A histidine on a strand of the target, with its backbone available for hydrogen bonding, marked out this site on the ChrB N-terminal domain-containing protein from Gammaproteobacteria. Beside it lay a largely nonpolar surface and a pair of arginines. The minibinder was 65 residues long. All structures and binding effects described here were predicted by computation, and none was measured in a laboratory.

Target sequence: MKLWLALVIGLPTANATARMRAWRTLKASGAAVLRDGVYLLPHSQDCLETFQAVEHDILAINGTAYLLPVHDPDGERFAPLFDRREDYMQLHEDIERCLSQLTSQTAQASIKHARKLRKAMTSLNKIDFFPGEVRSQVSAKLSELEQSCASVMTH

Starting binder sequence: SSEEDMLHILIDYARAVFEDPSLTRKEKRKRVKGGLLLAKIIKKNFGENEDVNDIEKAFKEFLAQ

This is the structural model for those sequences.
């Protein structure tokens, strides 16, 4: 990946609510935090719109914000900052634990847990900018859990 | 490291700002201000750096015109 977006911000010390909102949006975007005030995303339309929204919010509270297009000619520098492998492996472990605890007596609790795991998978997929085999493997395992929950309930 | 990544961003950005003939003076001024903020953050976190200081000087000279 050769094209990137950096957002460089200076937040005013006043207005703690707006600072927390901007920070929450940035965390949900999956941006890499290089240091406080410097954030990085791939140069995609969705990532551009996310940074533009944060820029607008910061400017509305008299902060400073600058959106910097960045080129990486080698294409290798920044992608490792967005590696989600550990997050997918944690989700995989949680799915396996839920499967191992599934009985006819626990089926309703396991279904509720499986819905939380599906929501977690959906959220992680949104910030997985460089998807690989681990995502497909964990997605398949989650589908297996959901099918097993449905089977136990129908019998 | 995050220092090396932020230095790469600043150096690439400075080169693009000064080398792009399609930028108007108004557009260059806005971009230079963004680069100065990044340079300040780099120096605050990692201390003085000759490349950062040279870029910062070039940006400030541009704004003084």
């Amino acid at each position: 990946m050769k094209l990137w977006l950096a957002l460089v911000i200076g937040l005013p010390t006043a207005n703690a609510t707006a600072r927390m909102r901007a920070w929450r949006t940035l965390k949900a975007s999956g941006a890499a935090v290089l240091r406080d005030g410097v954030y990085l995303l791939p140069h995609s339309q969705d990532c551009l719109e996310t940074f533009q929204a944060v820029e607008h919010d910061i400017l509305a509270i008299n902060g400073t914000a600058y959106l910097l297009p960045v080129h990486d000619p080698d294409g290798e520098r920044f992608a490792p900052l967005f590696d989600r492998r550990e997050d997918y492996m944690q989700l995989h472990e949680d799915i396996e634990r839920c499967l191992s605890q599934l009985t006819s007596q626990t089926a309703q609790a396991s279904i509720k847990h499986a819905r939380k795991l599906r929501k977690a998978m959906t959220s992680l997929n949104k910030i997985d900018f460089f998807p690989g085999e681990v995502r497909s493997q964990v997605s398949a395992k989650l589908s297996e859990l959901e099918q097993s929950c449905a089977s136990v309930m129908t019998h | 490291s995050s220092e090396e990544d932020m230095l790469h961003i600043l150096i690439d950005y400075a080169r693009a700002v000064f080398e792009d003939p399609s930028l108007t003076r108004k557009e260059k001024r806005k971009r230079v201000k963004g680069g100065l903020l990044l340079a300040k953050i780099i120096k605050k976190n990692f201390g003085e750096n000759e490349d950062v200081n040279d870029i910062e000087k070039a940006f400030k000279e541009f704004l003084a015109q």

The binder's first helix hydrogen-bonded to the backbone of that histidine, target H71, and rested against target L34, V70 and F78. Its second helix covered target V8, V38 and Y66. Each mutant was compared with the parent sequence, meaning the best design up to that point, initially the starting binder.

## Mutant 1: F46I

The predicted effect of F46I was strongly negative. In the second helix, binder F46 had rested against target R35, whereas the isoleucine mutant could not be placed on the target with confidence. A flat ring can lie along an arginine side chain, and branched isoleucine was probably a poor substitute.

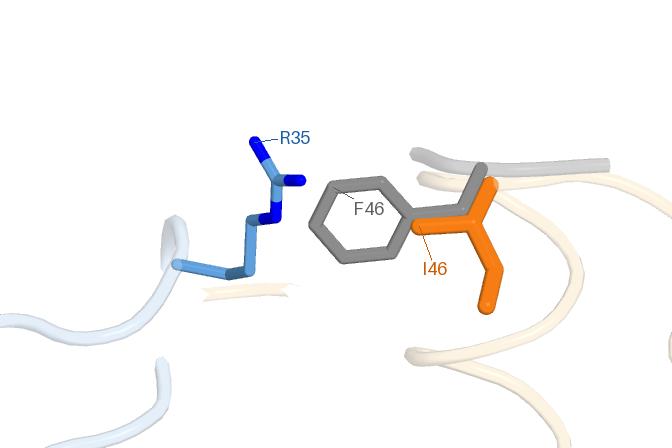
F46I near target R35, with the old side chain in gray, the new one in orange and target residues in blue. These views use one predicted model apiece and draw its polar contacts as dashes; the description keeps to bonds found in a majority of the models.

## Mutant 2: L38F

L38F was expected to reduce affinity sharply. Phenylalanine kept the leucine's contacts with target V8 and V38 and added target L68, while binder D12 gained a hydrogen bond to target H71. However, binder I9 lost target A6. The bulkier ring may have disturbed the seating of the neighboring helix, despite the added contacts.

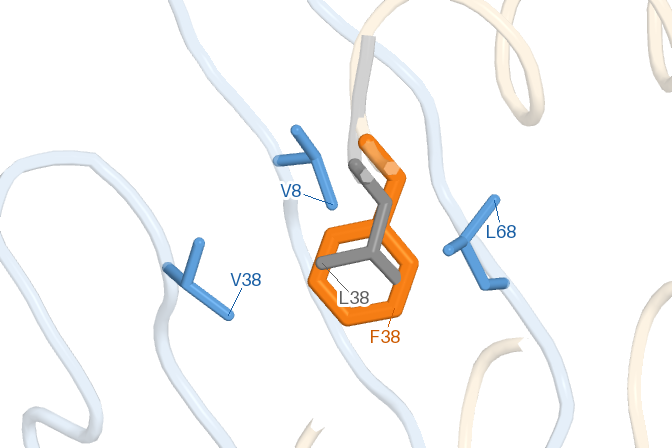
L38F with target V8, V38 and L68.

## Mutant 3: I9M

I9M was predicted to be highly deleterious. From the first helix, methionine still touched target A6, V70 and F78, and also reached L34. Some contacts formed elsewhere, but binder H8 and D12 both lost their hydrogen bonds to the target H71 backbone, and H8 left target F78. The longer side chain apparently shifted the helix away from its polar anchor.

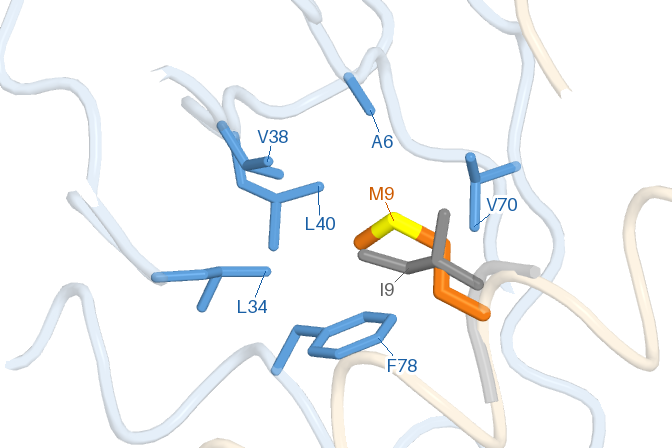
I9M among target A6, L34, V38, L40, V70 and F78.

## Mutant 4: M6L

M6L was predicted to weaken binding. Binder M6 had spanned target L34, R35 and V38. Leucine retained the nonpolar partners but missed R35, and binder I9 lost target A6. Methionine's reach therefore seemed to matter along with its hydrophobicity.

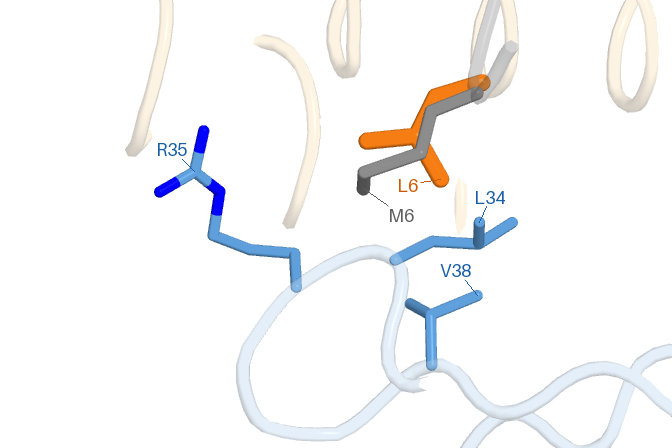
M6L beside target L34, R35 and V38.

## Mutant 5: K30V

For K30V, the predicted effect was very negative. Binder K30, in the second helix, had only grazed target Y66, yet the mutant had no reliable binding pose. So light a contact did not explain the loss.

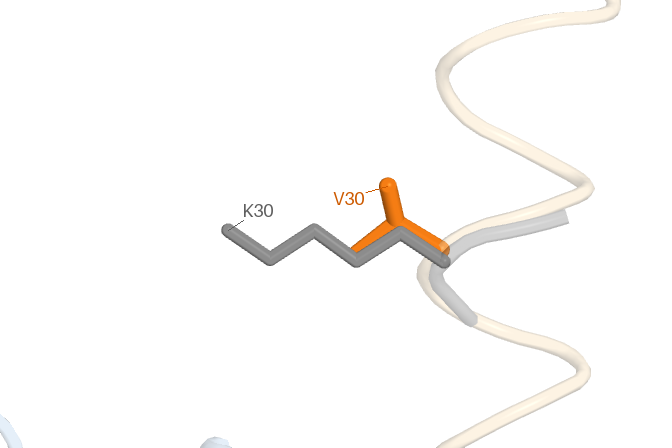
K30V, with no target residue close enough to be drawn.

## Mutant 6: H8A

H8A was predicted to weaken binding greatly. Binder H8 had hydrogen-bonded to the target H71 backbone while lying against target R77 and F78. Alanine kept only the R77 contact. The imidazole probably mattered because it supplied both a polar group and a flat packing surface.

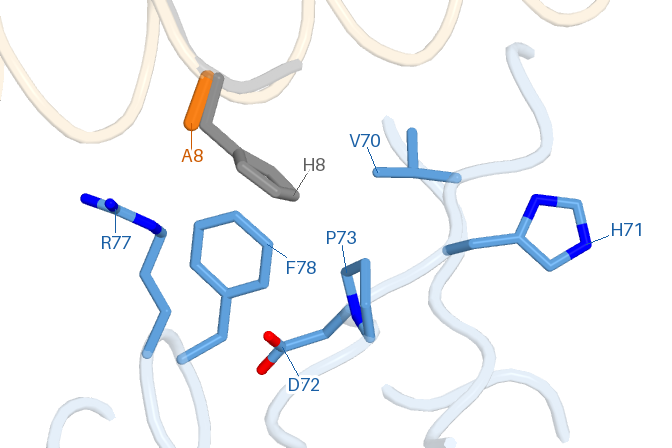
H8A with target V70, H71, D72, P73, R77 and F78.

## Mutant 7: M6D

A large reduction in affinity was expected from M6D. Aspartate formed a salt bridge with target R35 but gave up methionine's contacts with target L34 and V38. Binder S1 picked up target L34, while binder S2 lost its hydrogen bond to R35 and binder I9 lost target A6. Together with M6L, this suggested that the position needed to cover both the arginine and its nonpolar neighbors.

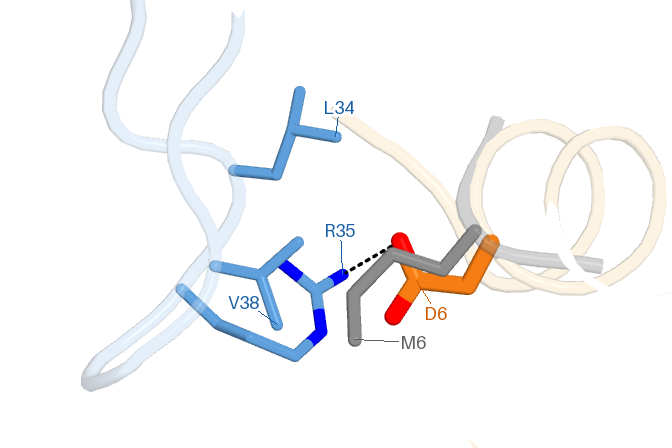
M6D beside target L34, R35 and V38.

## Mutant 8: D5N

D5N was predicted to be neutral. Removing the charge from this first-helix residue broke its salt bridge with target R77 but preserved its contact with target F78. Binder H8 gained a hydrogen bond to R77, which may have compensated. The parent sequence kept D5.

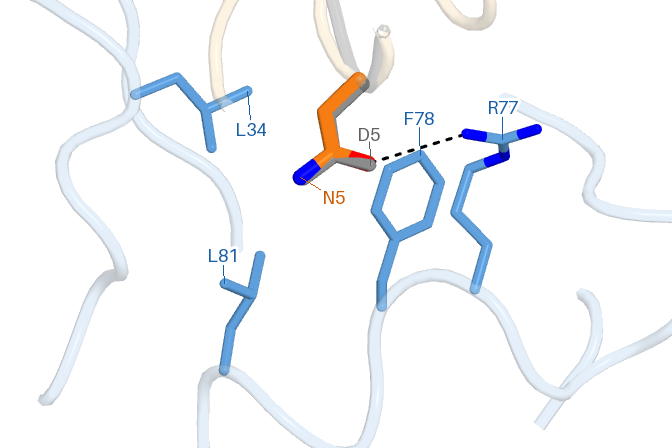
D5N with target L34, R77, F78 and L81.

## Mutant 9: Y13E

The predicted effect of Y13E was markedly negative. Binder Y13 had lain on target L68 and P69, but glutamate found no lasting partner, and binder S2 lost its hydrogen bond to target R35. A flexible, charged side chain was probably ill suited to this nonpolar patch.

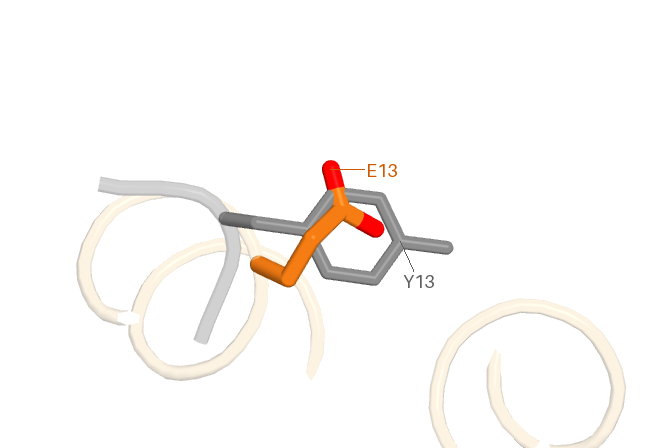
Y13E, with the old binder laid onto the new pose and no target residue close enough to be drawn.

## Mutant 10: I9A

I9A was expected to lower affinity substantially. Binder I9 had occupied the space between target A6, V70 and F78, and with alanine no dependable pose emerged. A methyl group was presumably too small to fill that hollow.

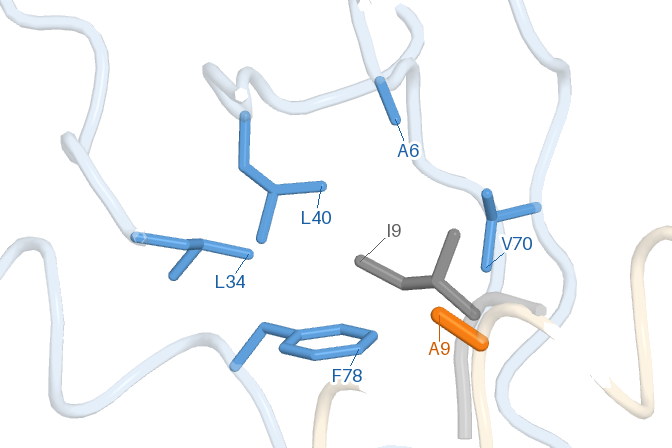
I9A laid onto the earlier design's pose, with target A6, L34, L40, V70 and F78.

## Mutant 11: I9Q

I9Q was predicted to be deleterious. The binder adopted a different pose, in which glutamine kept none of isoleucine's contacts and made no persistent new ones. Burying an amide among nonpolar groups was probably unfavorable. With methionine and alanine, this pointed to a need for both isoleucine's shape and its hydrophobicity.

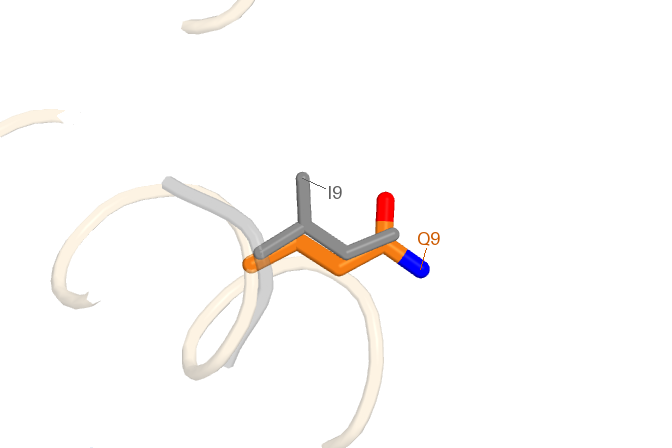
I9Q, with the old binder laid onto the new pose and no target residue close enough to be drawn.

## Mutant 12: K30L

K30L was predicted to weaken binding severely. As with valine, no trustworthy pose was found, and lysine's glancing contact with target Y66 again offered little explanation. Leucine favors helices, so valine's poor helix propensity could not account for both results. Lysine's charge or polarity may have mattered.

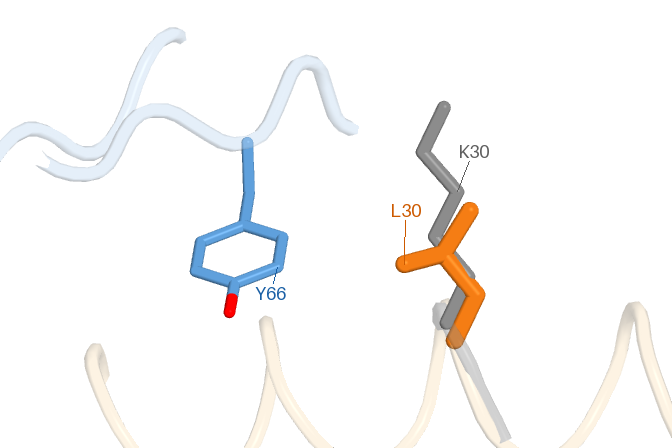
K30L near target Y66.

## Mutant 13: F46Y

F46Y was expected to leave affinity about unchanged. Tyrosine only brushed target L34 and R35, where phenylalanine had rested on R35. Binder N45 gained a hydrogen bond to that arginine as binder S2 lost one, and binder I9 lost target A6. The contrast with isoleucine suggested a preference for an aromatic ring. The parent sequence retained F46.

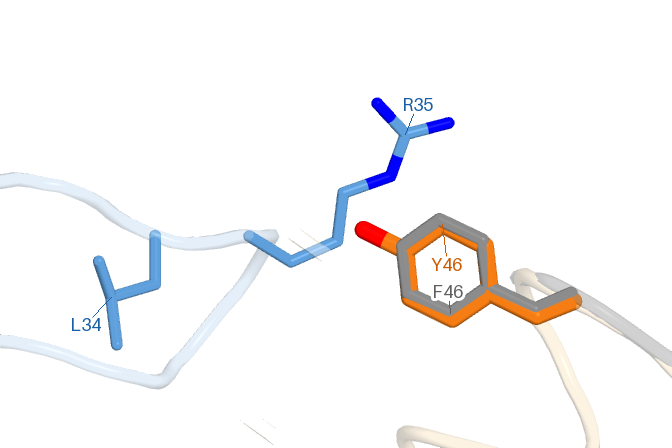
F46Y with target L34 and R35.

## Mutant 14: G34M

G34M was predicted to be strongly deleterious. Binder G34, in the second helix, had sat just within reach of target Y66 and L68, and the mutant lacked a credible pose. Glycine probably let the helix approach the target closely, leaving no room for methionine.

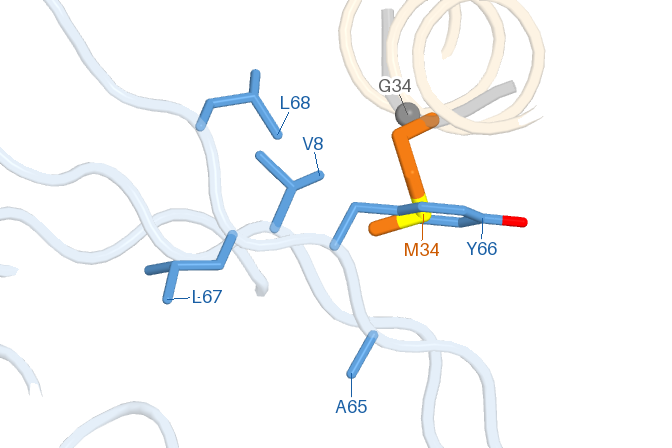
G34M laid onto the earlier design's pose, with target V8, A65, Y66, L67 and L68.

## Mutant 15: L37F

L37F was predicted to strengthen binding. Binder L37, in the second helix, had contacted target V8, I9 and Y66. Phenylalanine kept these and extended to target G10 and T64, while binder S2 gained contact with target L34. The broad ring seemed to cover strand surface that leucine had left open. This mutant became the parent sequence.

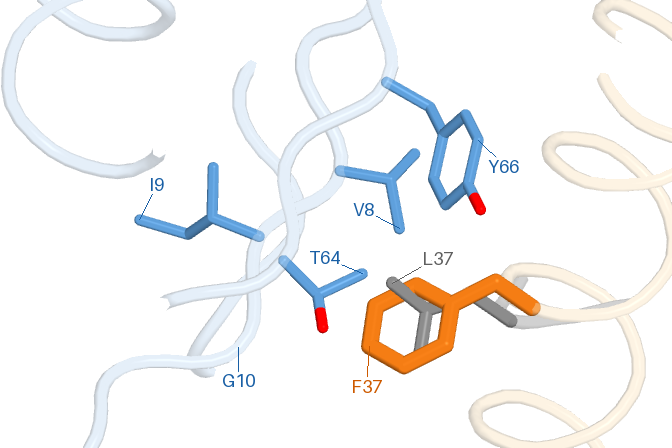
L37F with target V8, I9, G10, T64 and Y66.

## Mutant 16: Y13H

Added to the L37F parent sequence, Y13H was expected to enhance affinity. Histidine stayed on target L68 but lost tyrosine's contact with target P69, so the contacts did not explain the gain. Given the glutamate result, a ring against L68 may have been what mattered, with the smaller one fitting better. Y13H was carried forward alongside L37F.

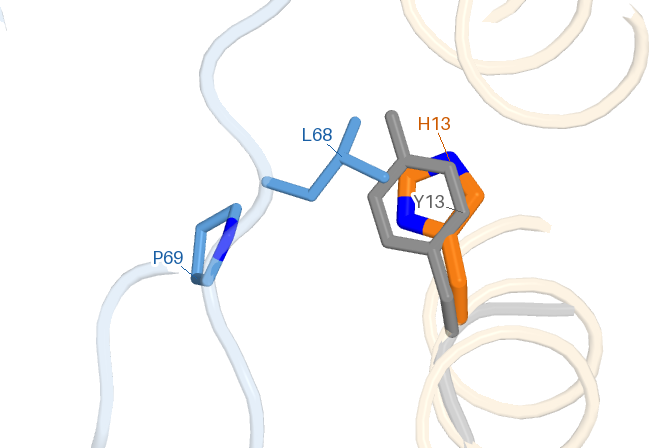
Y13H with target L68 and P69.

## Mutant 17: F37V

The predicted effect of F37V on the Y13H/L37F parent sequence was negative. Valine held on to target V8 and Y66 but no longer reached target I9, G10 or T64. This agreed with the inference that the surface rewarded a large side chain, and F37 was kept.

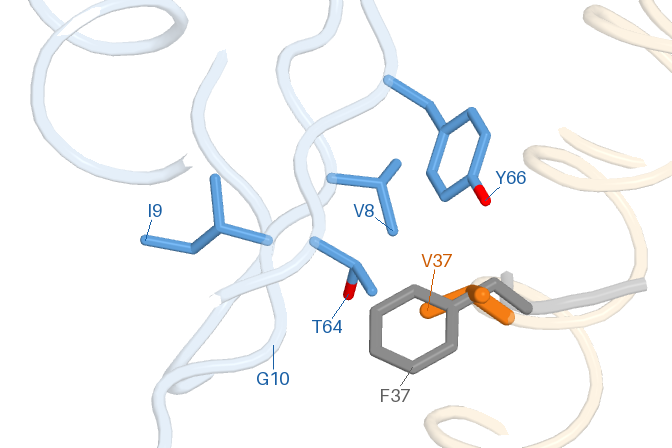
F37V with target V8, I9, G10, T64 and Y66.

## The resulting design

The best design was Y13H/L37F, which had a confidently modelled interface and was predicted to bind far better than the starting binder.

Final binder sequence: SSEEDMLHILIDHARAVFEDPSLTRKEKRKRVKGGLFLAKIIKKNFGENEDVNDIEKAFKEFLAQ

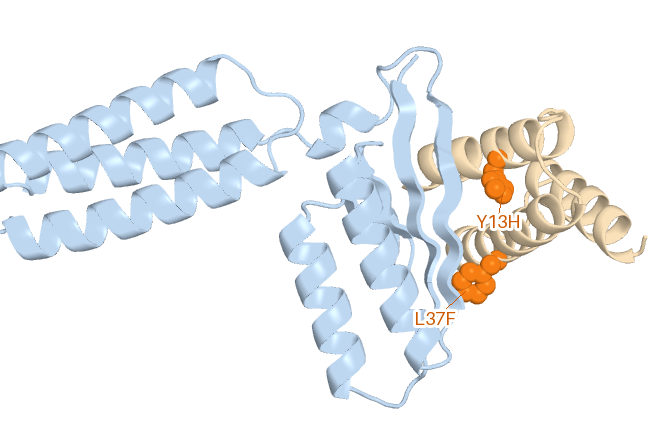
The whole final complex, with the target in pale blue, the binder in pale orange and the Y13H/L37F side chains as orange spheres.

## What the target wanted

On the binder's first helix, the predictions favored methionine at position 6 across target L34, R35 and V38, and isoleucine at 9 among target A6, V70 and F78. They favored histidine at 8, which joined binder D12 in hydrogen bonding to the target H71 backbone, and histidine at 13 against target L68. Position 5 accepted aspartate or asparagine.

On the second helix, they favored phenylalanine at 37 over the target strands, leucine at 38 against target V8 and V38, and an aromatic ring at 46 beside target R35. Glycine at 34 and lysine at 30 were best left alone.

The changes to avoid, by these predictions, were added bulk at binder positions 34 and 38, smaller side chains at 8, 9 and 37, a longer or polar one at 9, acidic residues at 6 and 13, and aliphatic replacements at 30 and 46.